Mutations in an antibody Fv directed at a DUF3127 domain-containing protein

The target was a DUF3127 domain-containing protein from a Flavobacteriales bacterium: MEISGKITKIFDLKAFDSGFQLREFVVTTNEQYPQPLSMRFVNERCNILESFSEGDDVTAYCDIRGREYNGRYFVNLQAWKMEKLSQEQPTDDLLADEIPPQSNDVLLEESQEEDDLPF

The starting Fv, numbered sequentially along each chain, was: VH: QVQLQQSGAELAKPGASVNLSCKASGYTDAIYFMHWVKQRPGQGLEWIGYIAEEFGVISYNQQFKDKATLTADKSSSTAYMQLSRLTYEDSSVYYCARVAPEDDVNDDDRVVWGTGTTVTVSS VL: DVLMTQIPLSLPVSLGDQASISCRSSQNLLHSNGNNYLEWYLQKPGQSPKLLIYKASNRFSGVPDRFSGSGSGTDFTLKISRVEAEDLGVYYCFQALITPLTFGSGTKLEIK

In silico complex, binder last:
């Protein structure tokens, strides 16, 4: 799942006793009614956020994860990749090759799956 | 109080596979972070890995990546470890240990250990 | 991998003695959040390990106050102020920060 927007918040790294790490951030969508969507990186992927700042325009690549607790259901967006959006004249490019944010240029990124397979 | 029930002793031949289980029960049956630990007779403890199904994460010690396969069934509150291509060096007691997130539990259940499963590989 | 070195490997004591066990890690266990991800376990014969100390110095629930942990970064110590018979067994330090997670080699606390 691909979500484009602006990073509006980056939280501090959270470490756990299991050697597990997590870092939360918010991407606010560029829609007519912007949506502040909470996301997280886990483990070694937390380092991806070191290359980003609040205010950056990005495409986040997320798995949708669900959890049930005491009859309540929760949804989490777990990112596995993020890219800065090009602000340079993307609207001037040839329409024959133009596609919404180049999330598909991650076709070369399948090797990242072995550590964080969805369940 | 949370308890971990591990499956019974296994006797296997070299080259075979065995499946070990670890079931959480008590006031919460959440698996959270289920770790597996190996202990050879008279030896120390070796960390095999953990599964955290909530996060879609399985972390392996590289030494065990081709030996152990970790899975979980949240509906039965059971974690599993399959040991494959058994050798005599795989004869050990195998423990599961559940580690809870720091924020989500009282201190008493921060870490809970199973009682161990003995695997014996013999011709 | 983080190497965890325990000293001594064997510690013979009389009941009532003070005991001290050292653990050194090959990498820094102090996280930027201020916590040291170092644990101490006791394993009695025929039993699973039992948590004594987490985050270097916090006693786990039900652990007697004669157990204390100290240290930071790479050097850690477990102390038992007055050894009792129930304290005998093998003590392990364990680092819970850097995968693969690693145990020390163990220290056997035994009667002289």
């Amino acid at each position: 799942m691909e979500i484009s927007g602006k990073i509006t918040k980056i939280f501090d790294l959270k470490a756990f006793d299991s050697g597990f790490q997590l870092r939360e951030f918010v991407v606010t969508t560029n829609e007519q009614y912007p949506q502040p969507l909470s996301m997280r990186f886990v483990n070694e992927r937390c380092n991806i956020l070191e290359s980003f700042s609040e205010g950056d325009d990005v495409t986040a690549y997320c798995d949708i994860r669900g959890r049930e607790y005491n009859g309540r259901y929760f949804v989490n967006l777990q990112a596995w990749k993020m890219e800065k959006l090009s602000q340079e004249q993307p609207t001037d490019d040839l329409l024959a090759d133009e596609i919404p944010p180049q999330s598909n240029d991650v076709l070369l990124e399948e090797s990242q799956e072995e550590d964080d397979l969805p369940f | 109080q949370v308890q971990l029930q591990q499956s019974g002793a296994e006797l296997a031949k070299p080259g075979a596979s065995v499946n070990l289980s670890c079931k959480a029960s008590g006031y919460t049956d959440a698996i959270y972070f289920m770790h597996w630990v190996k202990q050879r007779p008279g030896q120390g403890l070796e960390w095999i890995g953990y599964i955290a199904e909530e996060f879609g994460v399985i972390s392996y010690n590289q030494q065990f990546k081709d030996k152990a396969t970790l899975t979980a069934d949240k509906s039965s509150s059971t974690a599993y470890m399959q040991l494959s291509r058994l050798t005599y060096e795989d004869s050990s007691v195998y423990y599961c240990a559940r580690v809870a997130p720091e924020d989500d539990v009282n201190d008493d259940d921060r870490v809970v250990w199973g009682t161990g499963t003995t695997v014996t590989v013999s011709s | 991998d983080v190497l965890m070195t325990q000293i001594p490997l064997s510690l013979p004591v009389s009941l009532g003695d003070q005991a001290s066990i050292s653990c050194r890690s090959s990498q820094n266990l102090l996280h930027s959040n201020g916590n040291n991800y170092l644990e101490w376990y006791l394993q009695k014969p025929g039993q699973s390990p039992k948590l004594l100390i987490y985050k270097a110095s916090n006693r786990f629930s039900g652990v007697p106050d004669r157990f204390s942990g100290s240290g930071s970064g790479t050097d850690f110590t477990l102390k038992i102020s007055r050894v009792e018979a129930e304290d005998l067994g093998v003590y392990y330090c364990f680092q819970a920060l850097i995968t693969p997670l690693t145990f020390g080699s163990g220290t056997k606390l035994e009667i002289k």

All structures and binding outcomes described here were computed, and none came from an assay.

The first variant, bearing heavy glutamate 53 to aspartate and heavy glycine 56 to serine, was predicted to engage the target less tightly than the starting Fv, which remained the parent sequence. Heavy Ser56 rested against target Arg65, which the glycine had only grazed. However, the pose shifted, and heavy residues 53 and 54 both lost their backbone hydrogen bonds to that arginine, possibly outweighing the new contact.

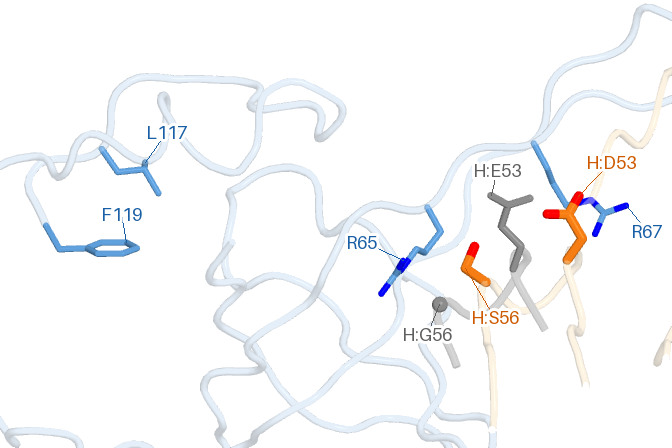
Heavy glutamate 53 to aspartate and glycine 56 to serine are shown with target Arg65 and Arg67, with old side chains gray, new ones orange and target residues blue. In every panel, a dashed line is a polar contact in that particular model; a bond that most other predictions lack is treated as absent in the text.

Under heavy glutamate 53 to tryptophan and light histidine 31 to alanine, predicted affinity moved downward. The complex could not be modelled with confidence. Alanine removed the ring that had lain against target Ala15, and tryptophan added bulk near target Arg65, so either mutation could have been responsible.

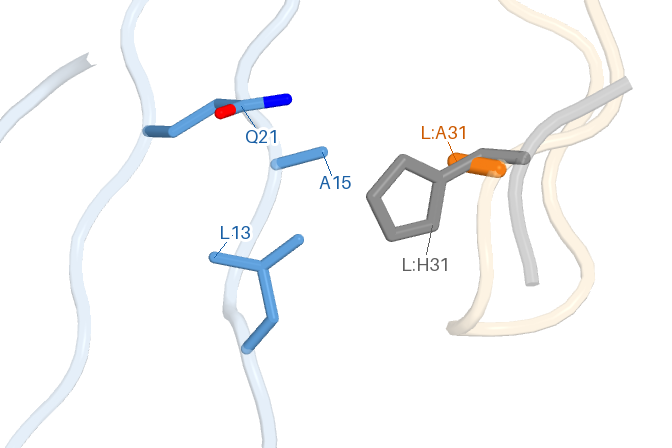
Light histidine 31 to alanine is shown with target Leu13, Ala15 and Gln21.

Heavy glutamate 54 to arginine was evaluated with heavy arginine 110 to tyrosine. This variant was predicted to bind about as strongly as the parent sequence and was not adopted. Heavy Arg54 still lay against target Arg67, but a salt bridge had become a pairing of like charges. Heavy Tyr110 replaced the salt bridge to target Asp17 with a hydrogen bond and packing. Either the tyrosine compensated, or these bridges contributed little.

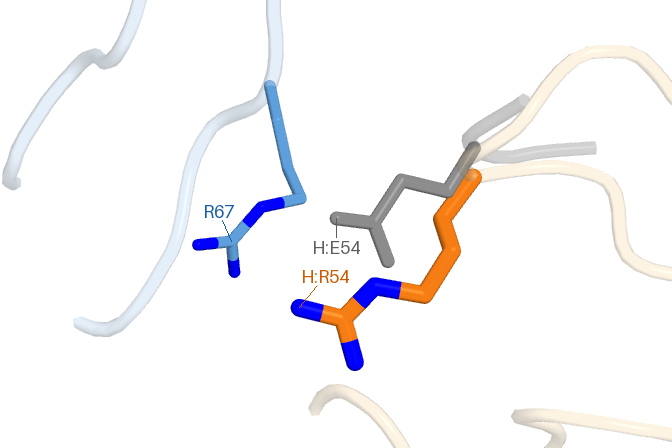
Heavy glutamate 54 to arginine is shown beside target Arg67.

According to the prediction, heavy tyrosine 50 to proline with light leucine 97 to isoleucine made the binder far worse at holding the target. No reliable pose emerged, and the earlier contacts did not explain the loss: heavy Tyr50 had only brushed target Ser18, Phe20 and Asn43, as light Leu97 had target Gly19. Proline, which lacks a backbone amide hydrogen, may have disturbed the strand leading into the second heavy-chain binding loop.

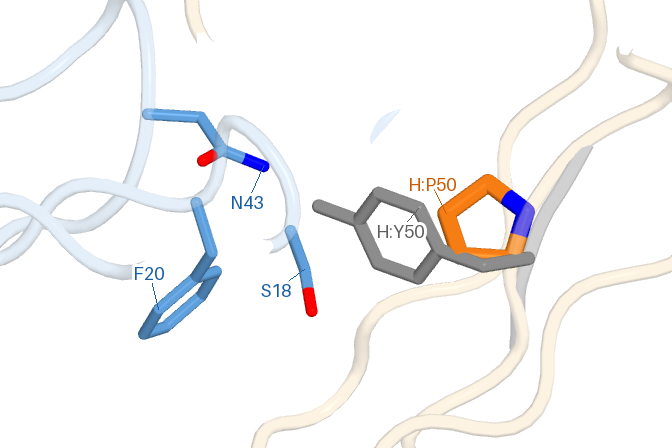
Heavy tyrosine 50 to proline is overlaid on the earlier pose, near target Ser18, Phe20 and Asn43.

The binder bearing heavy phenylalanine 33 to leucine and light leucine 101 to tyrosine was expected to engage the target less tightly than the parent sequence. Its placement was uncertain. Both original residues had contacted target Ser18, and heavy Phe33 had also met target Phe20. Removing a ring on one side and adding one on the other may have spoiled the fit around the small serine.

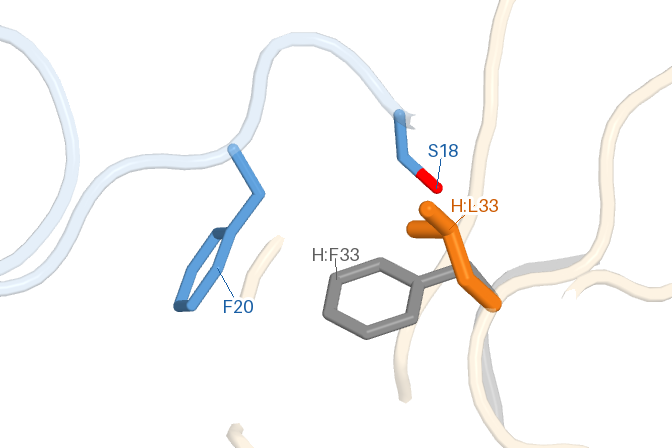
Heavy phenylalanine 33 to leucine is overlaid on the earlier pose, beside target Ser18 and Phe20.

With heavy glutamate 54 to arginine and light tyrosine 37 to glycine, computed affinity fell steeply. There was no dependable model of the complex. Since the same arginine had been tolerated in another pairing, the likelier cause was removal of the light Tyr37 ring, which had lain against target Asp17.

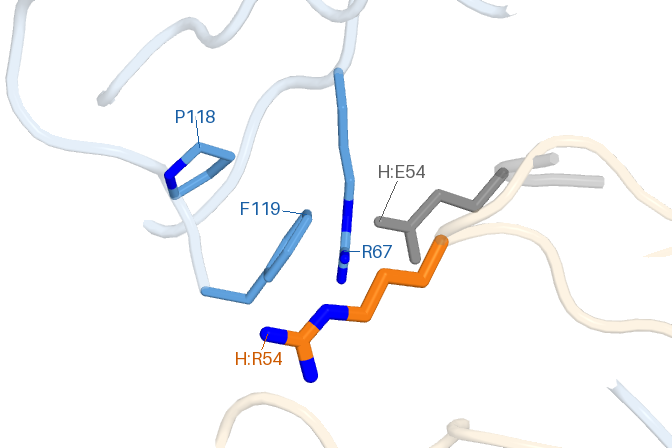
Heavy glutamate 54 to arginine is shown with target Arg67, Pro118 and Phe119.

Light histidine 31 to phenylalanine was evaluated with light alanine 96 to serine. This variant was predicted to bind far more strongly and became the parent sequence. Where histidine had reached only target Ala15, the more hydrophobic light Phe31 covered target Leu13, Lys14 and Ala15. Light Ser96 kept the packing with target Asp17 and the backbone bond to target Gly19, and added a hydrogen bond to the aspartate's backbone. As the pose shifted, light Lys55 formed a salt bridge with target Asp17 and light Thr99 met target Gly19, while heavy Glu53 and Glu54 lost their bonds to target Arg65. Both mutations plausibly improved the fit to this segment.

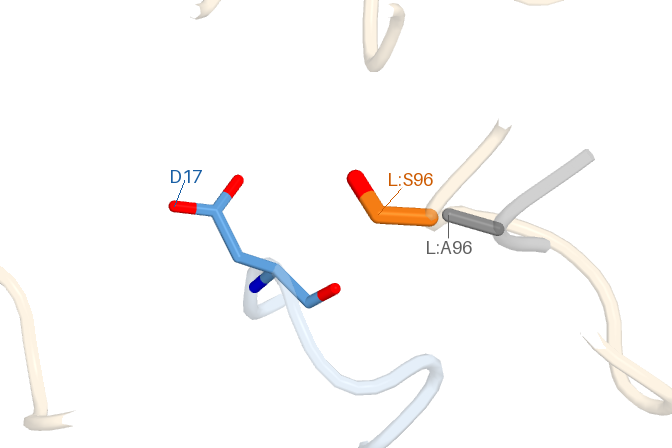
Light alanine 96 to serine is shown beside target Asp17.

In the prediction, heavy phenylalanine 55 to asparagine with heavy valine 99 to histidine left the binder far less able to hold the target. No trustworthy pose was obtained. A small polar asparagine probably could not replace the ring against target Phe20 and Arg40, and histidine may have crowded target Asp17 and Ser18, which the valine had scarcely reached.

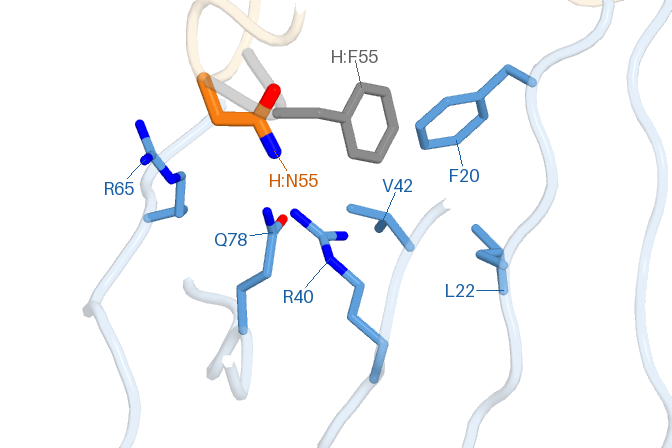
Heavy phenylalanine 55 to asparagine is overlaid on the earlier pose, near target Phe20, Arg40 and Gln78.

The variant bearing heavy tyrosine 50 to isoleucine and light phenylalanine 31 to isoleucine was predicted to engage the target far less tightly than the parent sequence. Its binding mode was unresolved. Isoleucine could not supply the hydrogen bond that heavy Tyr50 had by then formed with target Asn43, and probably covered target Leu13 to Ala15 less well than the flat ring of light Phe31.

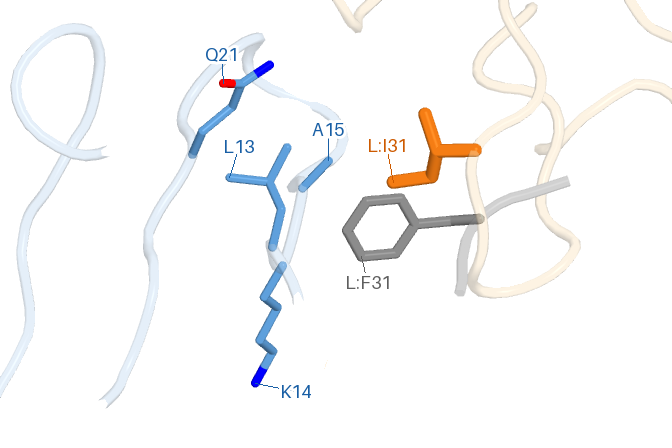
Light phenylalanine 31 to isoleucine is shown with target Leu13, Lys14 and Ala15.

Under heavy glutamate 54 to tyrosine and heavy glycine 56 to isoleucine, modelled affinity declined. Heavy Tyr54 stayed against target Arg67 without the salt bridge, and heavy Ile56 packed against target Arg65. In the altered pose, heavy Tyr50 gained contact with target Ser18, but heavy Phe55 lost its contact with target Arg40 and its backbone bond to target Gln78. As in the first variant, a side chain at heavy position 56 may have displaced its neighbours.

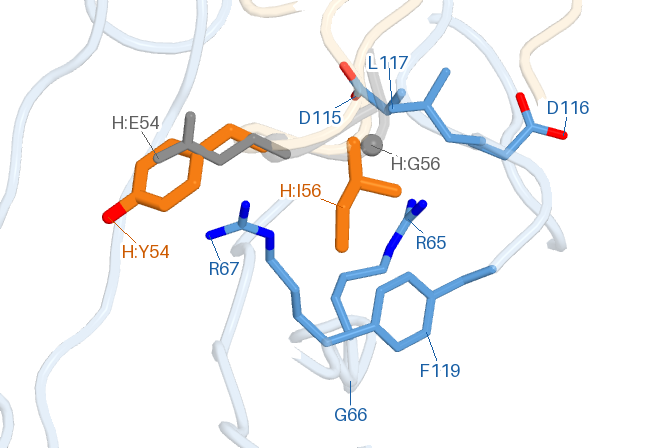
Heavy glutamate 54 to tyrosine and glycine 56 to isoleucine are shown near target Arg65 and Arg67, with the old binder overlaid on the new pose.

Heavy isoleucine 58 to valine was evaluated with heavy proline 101 to leucine. This variant was predicted to bind more strongly and became the parent sequence. The proline had only grazed target Phe16, whereas heavy Leu101 lay against target Phe16 and Phe20, a suitable setting for a hydrophobic side chain. Heavy Ile58 had made no stable contact, but the valine met target Val106 and Leu108 and formed a backbone-to-backbone hydrogen bond with the former. The pose also moved, bringing heavy Asp29 to target Arg67 and Tyr69 and heavy Ile31 to the same arginine, while heavy Phe33 left target Phe16. The two contributions could not be separated.

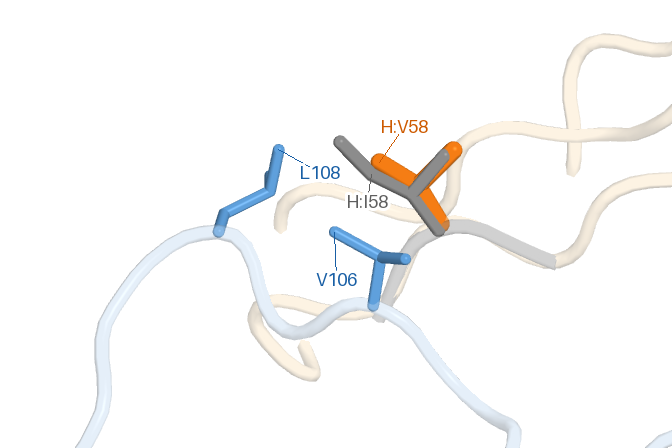
Heavy isoleucine 58 to valine is shown with target Val106 and Leu108, with the old binder overlaid on the new pose.

According to the prediction, heavy histidine 35 to serine with light leucine 97 to serine made the binder far worse at holding the target. Heavy His35 had both packed against and hydrogen-bonded to target Ser18, which the shorter serine hardly reached. Light residue 97 was peripheral before and after, making the histidine the likelier loss. The shifted pose added contacts for heavy Phe55 but broke others, including the salt bridge from heavy Arg110 to target Asp17.

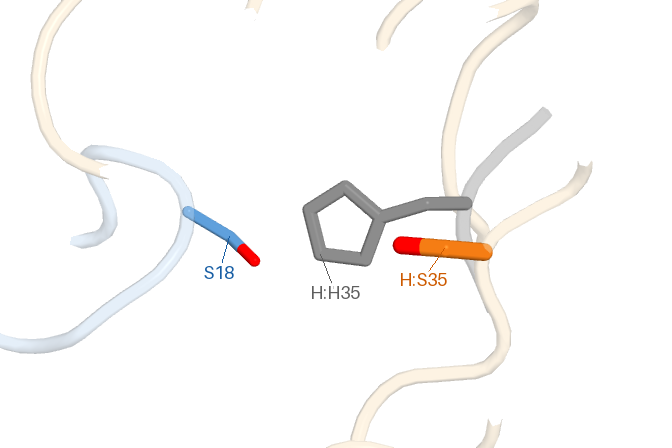
Heavy histidine 35 to serine is shown beside target Ser18.

The binder bearing heavy isoleucine 31 to tyrosine and heavy valine 58 to tyrosine was expected to engage the target far less tightly than the parent sequence. Heavy Tyr31 retained contact with target Arg67, but heavy Tyr58 lay against target Gln112, giving up the backbone bond to target Val106 and the packing there and at target Leu108. Heavy Glu54 also lost its salt bridge as the pose changed. Tyrosine may have been too large for the valine's site.

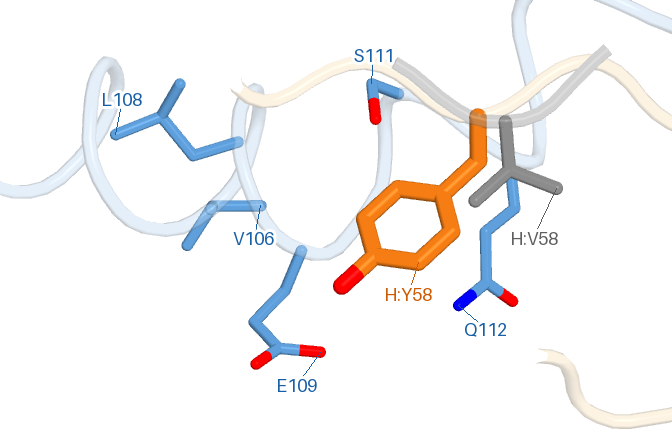
Heavy valine 58 to tyrosine is shown with target Val106, Leu108 and Gln112.

Under heavy leucine 101 to aspartate and light leucine 97 to methionine, predicted affinity moved downward. Heavy Asp101 gained a salt bridge to target Lys14 and kept contact with target Phe16, but lost target Phe20. Light Met97 remained marginal. In the shifted pose, heavy Asp29, Ile31 and Glu54 each lost a contact with target Arg67. The new charge pair and the packing gained elsewhere apparently did not repay these losses.

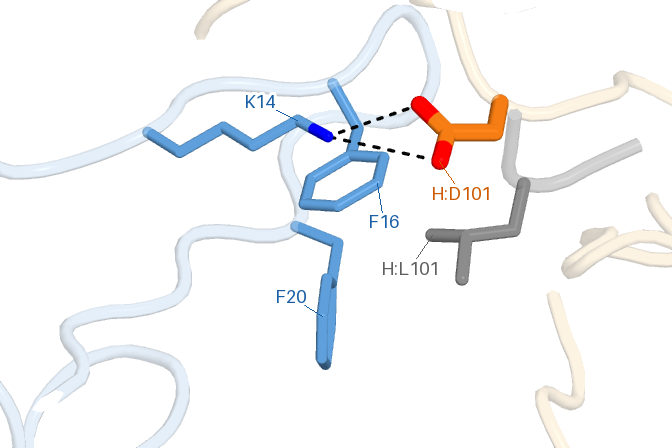
Heavy leucine 101 to aspartate is shown with target Lys14, Phe16 and Phe20.

Heavy leucine 101 to proline was evaluated with light phenylalanine 31 to histidine, restoring two starting residues. This variant was predicted to bind far more weakly than the parent sequence. Heavy Pro101 again only skimmed target Phe16, without reaching target Phe20, and light His31 touched target Ala15 alone. Because heavy Val58 and light Ser96 were still present, at least one of the two replaced hydrophobic residues appeared important in its own right.

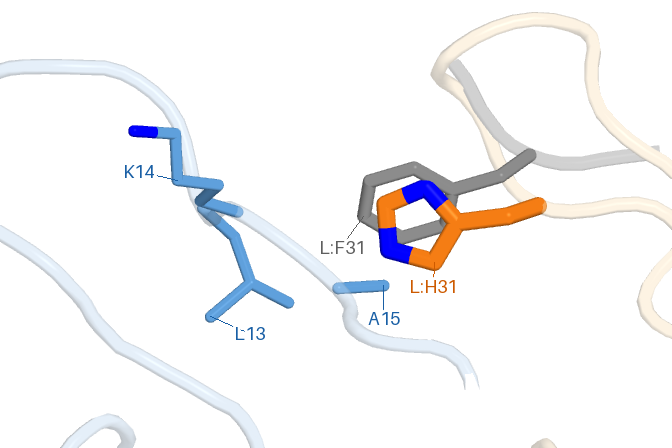
Light phenylalanine 31 to histidine is shown with target Leu13, Lys14 and Ala15.

In the prediction, heavy isoleucine 51 to alanine with light tyrosine 37 to phenylalanine made the binder about as good at holding the target as the parent sequence, which was retained. Heavy Ala51 lost the isoleucine's contact with target Leu108. Light Phe37 lost the hydrogen bond to the backbone of target Ala15 but still lay along target Ala15, Phe16 and Asp17. Together with the earlier glycine variant, this suggested that the ring mattered more than its hydroxyl.

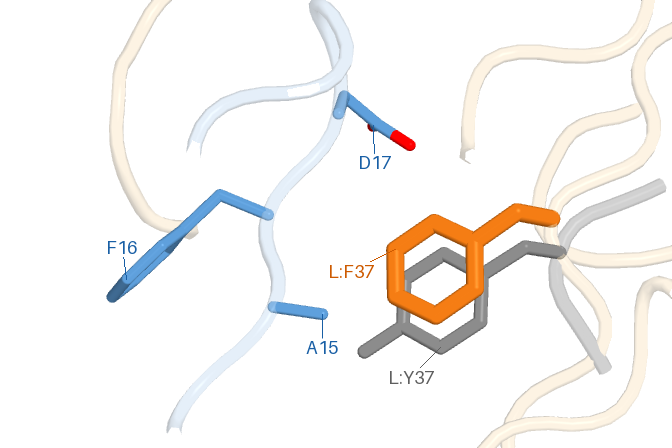
Light tyrosine 37 to phenylalanine is shown with target Ala15, Phe16 and Asp17.

The variant bearing heavy phenylalanine 33 to tyrosine and heavy leucine 101 to phenylalanine was predicted to engage the target far less tightly than the parent sequence. Both positions kept their contacts, while heavy Tyr33 added a hydrogen bond to the backbone of target Asp17 and heavy Phe101 reached target Phe119. However, target Asp17 lost its salt bridges with heavy Arg110 and light Lys55, and light Tyr37 no longer packed against target Ala15. The extra bulk may have disturbed the arrangement around the aspartate.

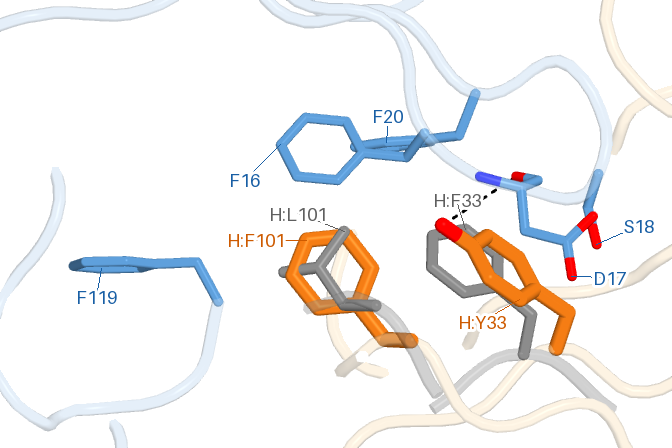
Heavy phenylalanine 33 to tyrosine and leucine 101 to phenylalanine are shown with target Phe16, Asp17, Ser18, Phe20 and Phe119.

The best design carried light histidine 31 to phenylalanine, light alanine 96 to serine, heavy isoleucine 58 to valine and heavy proline 101 to leucine. It was predicted to bind far more strongly than the starting Fv, with a confidently modelled interface. Its sequence was: VH: QVQLQQSGAELAKPGASVNLSCKASGYTDAIYFMHWVKQRPGQGLEWIGYIAEEFGVVSYNQQFKDKATLTADKSSSTAYMQLSRLTYEDSSVYYCARVALEDDVNDDDRVVWGTGTTVTVSS VL: DVLMTQIPLSLPVSLGDQASISCRSSQNLLFSNGNNYLEWYLQKPGQSPKLLIYKASNRFSGVPDRFSGSGSGTDFTLKISRVEAEDLGVYYCFQSLITPLTFGSGTKLEIK

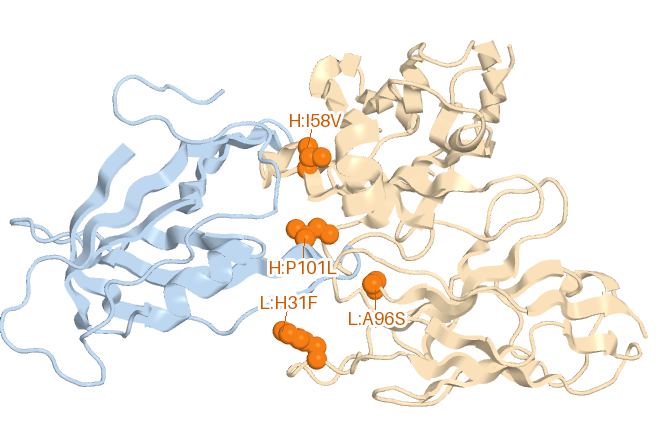
The final complex is shown with the target pale blue, the binder pale orange and side chains that differ from the start as orange spheres.

Overall, the predictions favored a binder that enclosed the target segment from Leu13 to Phe20. Its nonpolar surfaces were best matched by phenylalanine at light 31 and heavy 33, an aromatic ring at light 37 and leucine at heavy 101. Its polar groups were met by heavy His35 at target Ser18, light Ser96 along the backbone, and heavy Arg110 and light Lys55 at target Asp17, although tyrosine was tolerated at heavy 110 in one pairing. Further out, the favored design kept aromatic heavy Tyr50 and Phe55, glycine at heavy 56, and a compact hydrophobic residue at heavy 58 against target Val106 and Leu108. The predictions disfavored stripping away the aromatic rings, shortening heavy His35, placing proline or aspartate at heavy 101, and adding bulk at heavy 56, at heavy 58 or around target Asp17 and Ser18, even when it created new contacts. Since every variant carried two mutations, these preferences for single positions remained inferences.